Biochemist: The target is a DUF1579 domain-containing protein from Acanthopleuribacteraceae.

Target sequence: MQWIYLVLTLLQPTQSFEGPNGFDFFLGDWQASQRWLQEDMTYNAFTNRAHVYKILQGHGIQDDNFKPEEGRETYFGSAMRIFDGENRRWICRWYDGGKRVLGKDFFLAANEAGFSGVIDGQDQHGKYRDHLSFHHITQRQFRWKMVRRYEGLDRDFLIGEITYTRIEEDTK

Starting minibinder: MEEFVEALAKFFGKNKILLIEIMKQALEKVLKDPEIKTPEDVKKYFKEYYPFVSSPEFLELAAKYYKKYKFK

Predicted starting complex, target first:
């Protein structure tokens, strides 16, 4: 009896991020506490709500993001993530709701901690590579970060960080 | 390196703190790079990695301070 219980306990599934359900931890409603690097090297911090649901008959996931504004919530953007089973990765895009612009593709791949990906870009400071990650994932909280390396430098910059905390359903 | 930072602040504006820090670190890296040996090499480096800020005037500024710190 004791041995059988221990064997079953050891066979309990650990969270896996592989496959088309890898982002299922993100489904639902979240408070996102964000901070973003500014030109003065301080961080602009804010909090928003994210609403996350399946799209494309379960082959994709979309998060819609809302910020509080004068007693209401204002939509400001969405990320779409579509599972690419052939390449074992997620094809992602950000839609900027303010500018009404759909960004270019970027990719996320599952790993033991969650997800990671790379975005190459350029701004007024130079060419860069961003490393994105989802990490420290539980059913109630997870983190996202974007770390930038400018070409020609030997230093990383934390340009963005988000802590997502699940919003519990109301109990009446 | 304080003089270079002050020159960058005059050139870009003192509120461009991140840009100034990036340019400072770029010159620090250039000064330690054994493949970069002349002021012309410095201008080529900045044109390659920092094209959006590499006006002729900025490139002369970077080359000036490279010479000052490299050769004294």
């Amino acid at each position: 009896m004791q041995w059988i219980y221990l064997v079953l306990t050891l066979l309990q599934p650990t969270q896996s991020f592989e496959g088309p359900n890898g982002f299922d931890f993100f489904l639902g409603d979240w408070q996102a506490s964000q901070r973003w690097l500014q030109e003065d090297m301080t961080y602009n911090a804010f909090t928003n709500r994210a609403h996350v649901y399946k799209i494309l008959q379960g082959h994709g996931i979309q998060d819609d993001n809302f910020k509080p504004e004068e007693g209401r919530e204002t939509y400001f953007g969405s990320a779409m993530r579509i599972f690419d089973g052939e390449n074992r990765r997620w094809i992602c895009r950000w839609y900027d709701g303010g500018k009404r612009v759909l960004g270019k593709d970027f990719f996320l791949a599952a790993n033991e901690a969650g997800f990671s990906g790379v975005i190459d870009g350029q701004d007024q400071h130079g060419k860069y590579r961003d490393h994105l990650s989802f990490h420290h994932i539980t059913q109630r909280q997870f983190r996202w970060k974007m770390v930038r390396r400018y070409e020609g430098l030997d230093r990383d910059f934390l340009i963005g960080e988000i802590t997502y905390t699940r919003i519990e359903e109301d109990t009446k | 390196m304080e003089e270079f930072v002050e020159a960058l602040a005059k050139f870009f504006g003192k509120n461009k703190i991140l840009l100034i820090e990036i340019m400072k670190q770029a010159l620090e890296k250039v000064l330690k790079d054994p493949e970069i040996k002349t002021p012309e090499d410095v201008k080529k480096y900045f044109k390659e990695y920092y094209p959006f800020v590499s006006s002729p005037e900025f490139l002369e500024l970077a080359a000036k301070y490279y010479k000052k710190y490299k050769f004294k």

Structural biologist: All structures and outcomes here are computed predictions, with no binding measured.

Biochemist: The first design has asparagine in place of the binder's Lys16, a loop residue resting on target Glu39, and lysine in place of Glu48, which grazes target Lys127. Is predicted binding worse than for the starting reference?

Structural biologist: Yes, worse, with no reliable placement on the target. Both changes may sacrifice attraction between opposite charges.

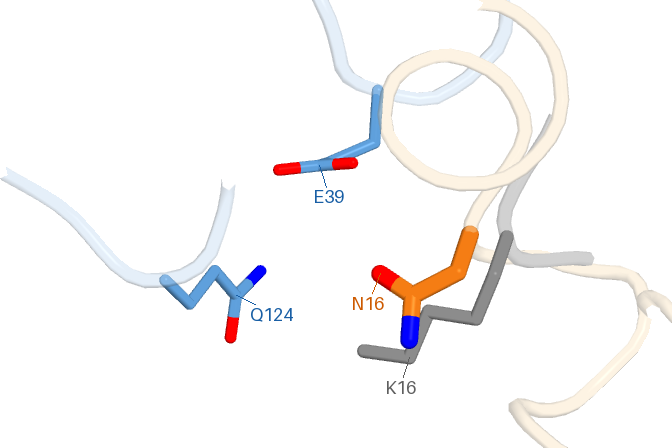
Asparagine in place of Lys16 near target Glu39 and Gln124, with old side chains gray, new ones orange and target residues blue. In every panel, a dashed line is a polar contact in that particular model; a bond that most other predictions lack is treated as absent in the text.

Biochemist: In binder helix 2, take tyrosine in place of Ile17, which lies against target Asp40 and Met41, and glutamate in place of Lys29. That lysine hydrogen-bonds to target Gly152's backbone, touches Leu153 and salt-bridges Asp154. How well should this bind?

Structural biologist: Probably less well, and its position is uncertain. Glutamate could repel target Asp154, or tyrosine could crowd its site.

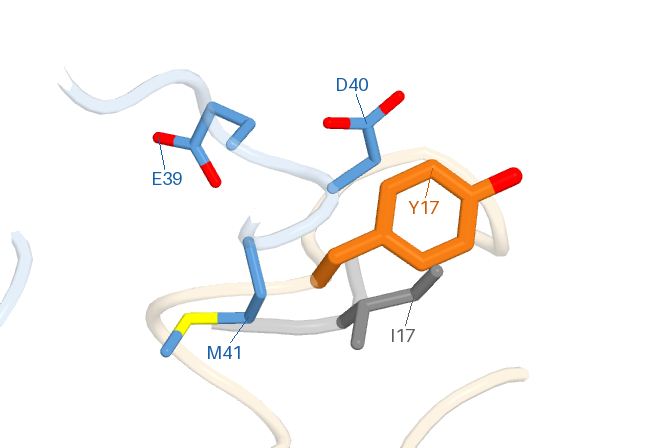
Tyrosine in place of Ile17, beside target Glu39, Asp40 and Met41.

Biochemist: Binder Leu18 nestles among target Leu37, Glu39, Met41, His125 and Phe157, while Phe52 meets the target's Gln122 to Gln124. Is predicted binding better or worse with arginine in place of Leu18 and tyrosine in place of Phe52?

Structural biologist: Worse, apparently, and no convincing complex emerges. A charge in that largely hydrophobic pocket could be costly, though the tyrosine may contribute.

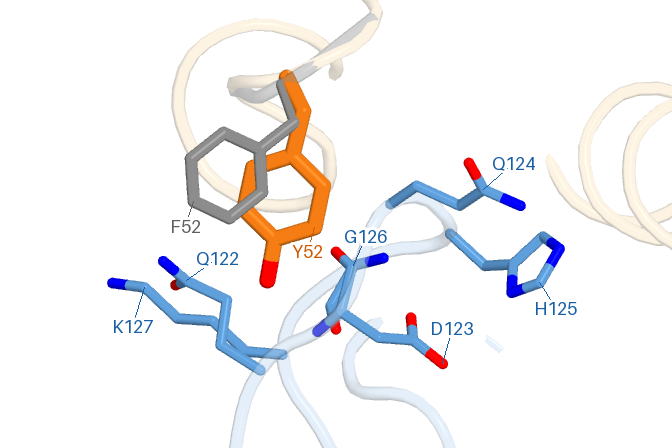
Tyrosine in place of Phe52, overlaid on the earlier pose near target Gln122 to Lys127.

Biochemist: Now phenylalanine in place of that same Leu18, and phenylalanine in place of binder Tyr50, which hydrogen-bonds to target Glu151's backbone. Which way does predicted binding go?

Structural biologist: Far better, most likely, so this becomes the reference. Binder Phe18 keeps leucine's contacts, including a backbone hydrogen bond with target Glu39, and also reaches target Tyr150. Binder Phe50 trades its hydrogen bond for packing against target Leu153. Fuller hydrophobic packing may explain the gain, but neither change can be credited alone.

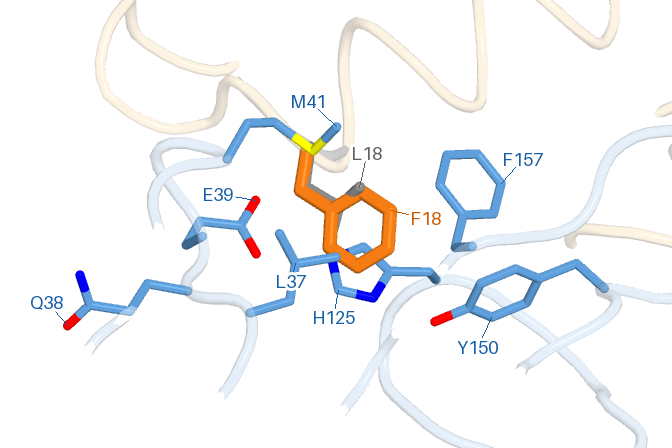
Phenylalanine in place of Leu18, among target Leu37, Glu39, Met41, His125, Tyr150 and Phe157.

Biochemist: Binder Ile22 sits against target His125, Tyr150, Leu153 and Phe157, and binder Gln25 against target Arg155. Are tyrosine in place of Ile22 and aspartate in place of Gln25 favourable?

Structural biologist: No, the prediction is strongly unfavourable, without a dependable binding mode. Tyrosine may be too bulky there, while aspartate shortens the reach toward target Arg155.

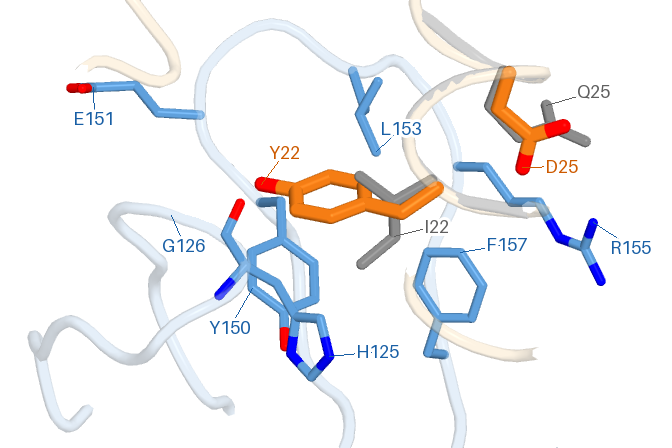
Tyrosine in place of Ile22 and aspartate in place of Gln25, overlaid on the earlier pose near target His125, Tyr150, Leu153, Arg155 and Phe157.

Biochemist: Would the binder be a stronger or weaker candidate with arginine in place of Lys32, which has no lasting target contact, and histidine in place of Phe50, which touches target Leu153?

Structural biologist: Weaker, the prediction suggests. Binder Arg32 salt-bridges target Asp154, and His50 hydrogen-bonds to target His125's backbone. But His50 leaves target Leu153, and binder Lys29 and Tyr45 lose packing on the target's Gly152 loop. The polar gains apparently don't cover those losses.

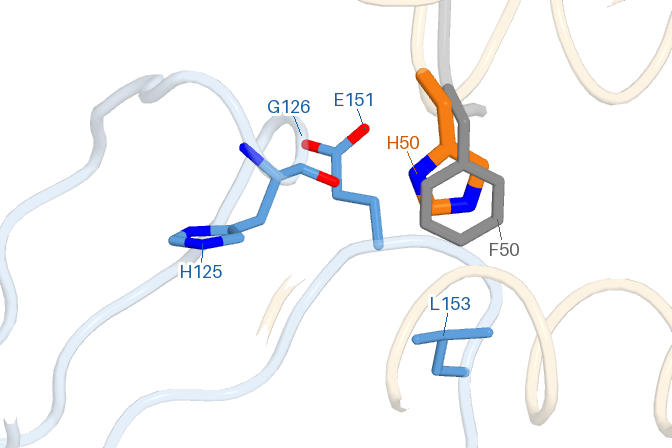
Histidine in place of Phe50, near target His125, Gly126, Glu151 and Leu153.

Biochemist: Next come lysine in place of binder Asn15, which skims target Glu39, and alanine in place of Ile17, against target Asp40 and Met41. Is predicted binding worse than the reference's?

Structural biologist: No, it's far better, and both changes carry into the new reference. Binder Ala17 keeps those contacts and adds a backbone hydrogen bond with target Glu39. Binder Lys15 just brushes target Glu39 and Asp40, and binder Glu21 gains packing on target Phe157. Alanine may let the backbones approach, and lysine may complement the acidic loop; their shares are unknown.

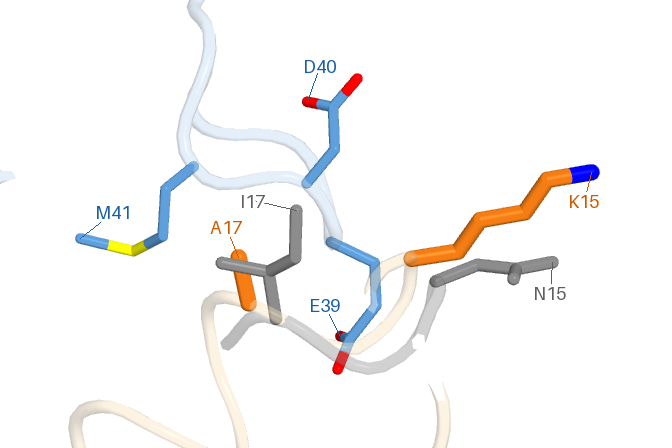
Alanine in place of Ile17 and lysine in place of Asn15, beside target Glu39, Asp40 and Met41.

Biochemist: Binder Phe18 fills its pocket, now touching target Ile159 too, and Phe52 rests on target Gln122. How well should it bind with proline in place of Phe18 and tryptophan in place of Phe52?

Structural biologist: Probably far less well, with no trustworthy docking. Proline lacks both the aromatic ring and a backbone NH, so it could undo the packing and the bond to target Glu39. Tryptophan's part is unclear.

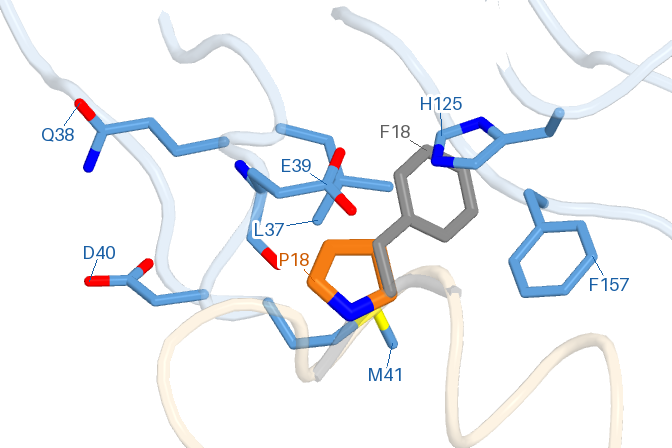
Proline in place of Phe18, overlaid on the earlier pose near target Leu37, Glu39, Met41, His125 and Phe157.

Biochemist: Binder Ile22 and Lys29 both touch target Leu153, and the lysine also contacts target Gly152 and Asp154. Better or worse with valine in place of Ile22 and glutamine in place of Lys29?

Structural biologist: Worse, by the prediction. Binder Val22 keeps target His125, Tyr150 and Phe157 but loses Leu153. Binder Gln29 touches only target Asp154, without the hydrogen bond to Gly152. Both side chains may be too short to hold that loop.

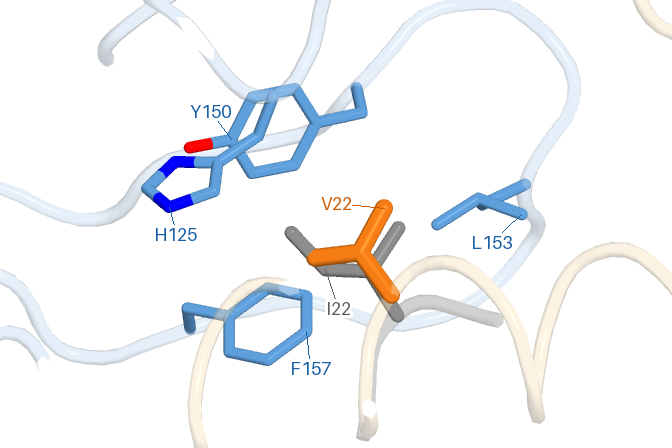
Valine in place of Ile22, near target His125, Tyr150, Leu153 and Phe157.

Biochemist: Neither Phe12 in binder helix 1 nor Tyr66 in helix 4 steadily touches the target. Does binding improve or worsen with tyrosine in place of Phe12 and phenylalanine in place of Tyr66?

Structural biologist: Most likely neither; the predictions are comparable and the reference stands. Both residues stay off the interface, where moving a hydroxyl presumably matters little.

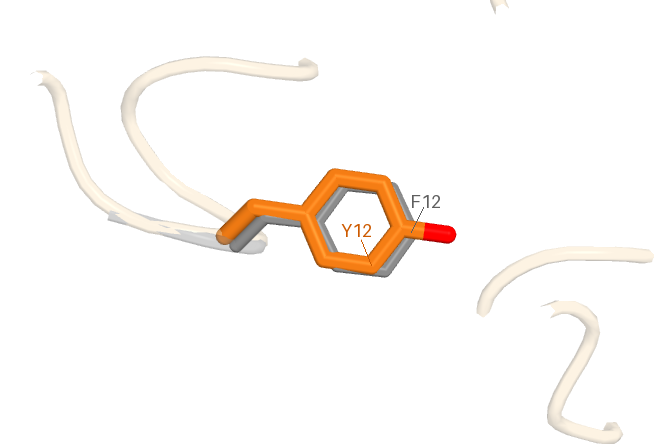
Tyrosine in place of Phe12, with no target residue close enough to draw.

Biochemist: Binder Lys16 leans on target Glu39, and Ala17 bonds to that residue's backbone. Are phenylalanine in place of Lys16 and tyrosine in place of Ala17 favourable?

Structural biologist: No, they're predicted to be very unfavourable, leaving the binder's placement unresolved. Two rings may crowd the acidic loop, and a positive charge is lost. Both designs with binder Tyr17 fare poorly, though neither isolates it.

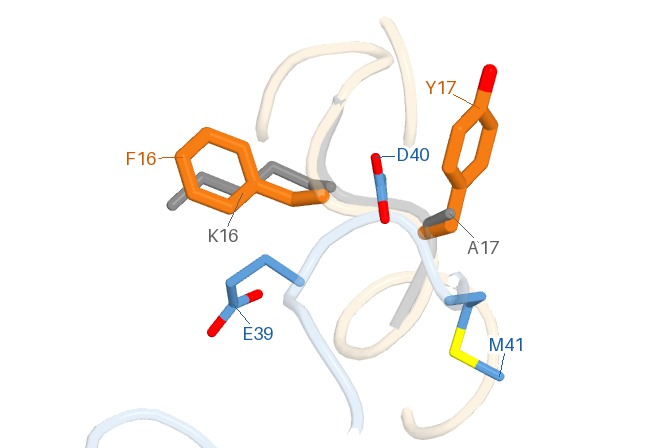
Tyrosine in place of Ala17 and phenylalanine in place of Lys16, near target Glu39, Asp40 and Met41.

Biochemist: Consider methionine in place of Ser54, in a binder loop, and threonine in place of Leu61, in helix 4. Neither has a steady target contact. Stronger or weaker candidate?

Structural biologist: Weaker, as modelled. The new residues don't engage the target either, so contacts don't explain it. The binder's own fold might be disturbed.

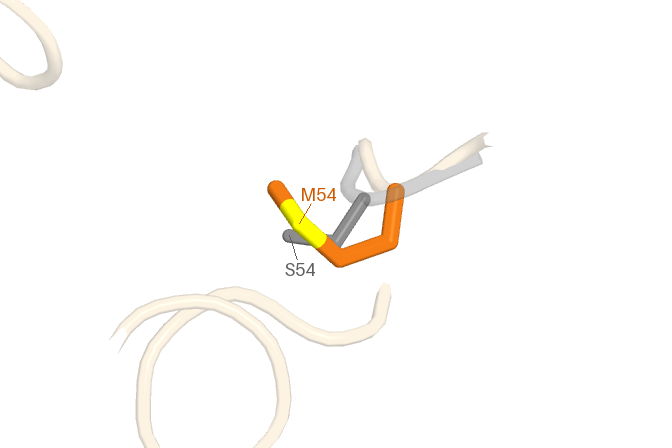
Methionine in place of Ser54, with no target residue close enough to draw.

Biochemist: Take glutamine in place of binder Ala17, beside target Glu39 to Met41, and threonine in place of Phe50, on target Leu153. Is predicted binding worse than the reference's?

Structural biologist: Yes, far worse. Binder Gln17 keeps alanine's contacts, but Thr50 leaves target Leu153 and only grazes His125. Binder Glu21 and Lys29 gain salt bridges to target Arg155 and Asp154 respectively, while Glu21 loses target Met41. I suspect the lost hydrophobic packing, without clearing glutamine.

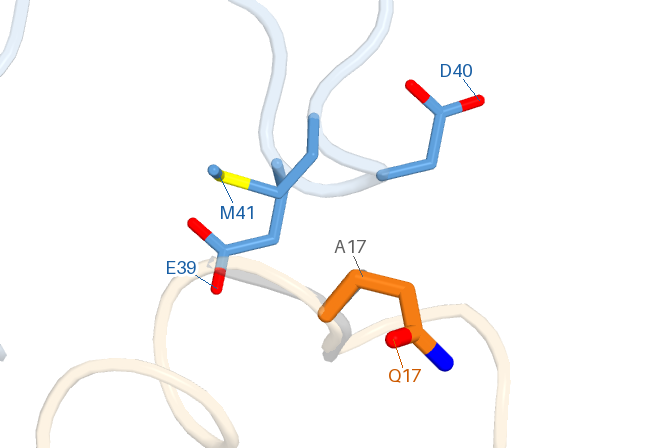
Glutamine in place of Ala17, beside target Glu39, Asp40 and Met41.

Biochemist: How well should it bind with proline in place of that same Ala17, and lysine in place of Phe52, which touches target Gln122?

Structural biologist: Probably less well. Binder Pro17 still meets target Asp40 and Met41 but loses the backbone bond to Glu39, and Lys52 shifts to target Gln124. Binder Lys16, Phe18 and Ile22 each lose a contact. Target Arg155 gains a salt bridge from binder Glu28 but has the like-charged Lys32 nearby. Proline's missing NH plausibly loosens the fit.

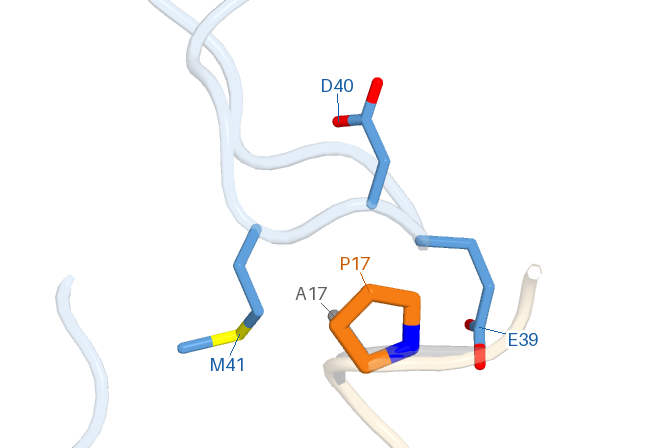
Proline in place of Ala17, beside target Glu39, Asp40 and Met41.

Biochemist: In binder helix 3, Tyr45 hydrogen-bonds to target Gly152's backbone and Tyr49 lies against target Glu151 and Gly152. Better or worse with tryptophan in place of Tyr45 and arginine in place of Tyr49?

Structural biologist: Far worse, the prediction indicates. Binder Trp45 only brushes target Gly152, and Arg49 hardly reaches target Gly126. Binder Lys29 loses its bond to target Gly152, and both it and Phe50 leave target Leu153, Phe50 moving to His125. The salt bridges from binder Glu21 and Lys29 reappear, yet the grip on this loop seems to matter more.

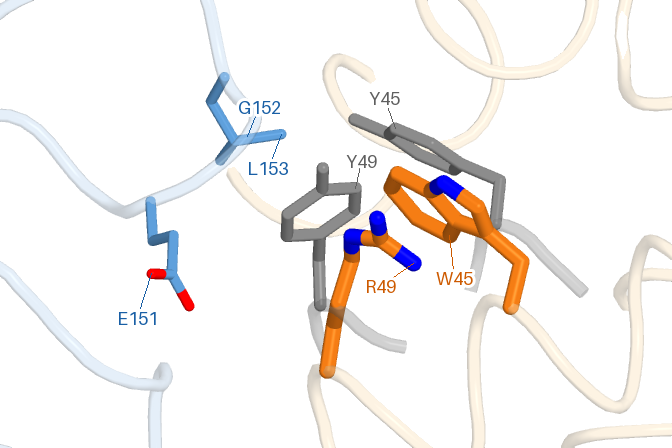
Arginine in place of Tyr49 and tryptophan in place of Tyr45, near target Glu151, Gly152 and Leu153.

Biochemist: Which design is best overall?

Structural biologist: The reference carrying Lys15, Ala17, Phe18 and Phe50, which has a confidently modelled interface and is predicted to bind far better than the start.

Final sequence: MEEFVEALAKFFGKKKAFLIEIMKQALEKVLKDPEIKTPEDVKKYFKEYFPFVSSPEFLELAAKYYKKYKFK

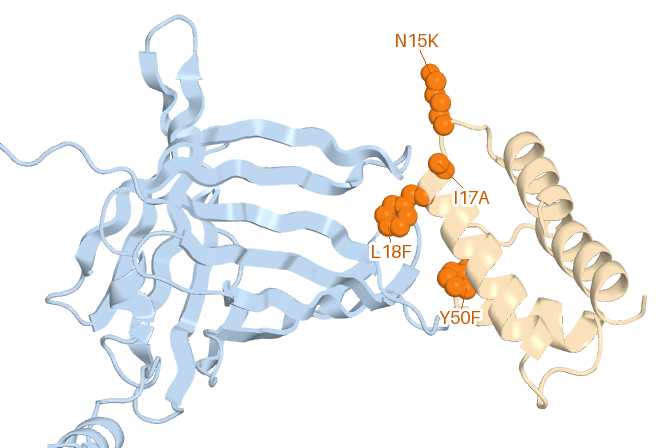
The final complex, with the target pale blue, the binder pale orange and side chains that differ from the start as orange spheres.

Biochemist: What does this target want from a binder?

Structural biologist: The changes come in pairs, so single preferences are inferences. The predictions favour phenylalanine at binder position 18, in the pocket around target Leu37, Met41, Tyr150 and Phe157, with isoleucine at 22 beside it. They favour a small residue at 17, lysines at 15 and 16, and backbone hydrogen bonds from positions 17 to 19 to target Glu39. The target's Gly152 loop is best held by binder Lys29, Tyr45 and Tyr49, with Phe50 on target Leu153.

They disfavour proline at binder positions 17 and 18, charge at 18, tyrosine at 17 or 22, polar residues at 50, and trading packing or backbone hydrogen bonds for salt bridges.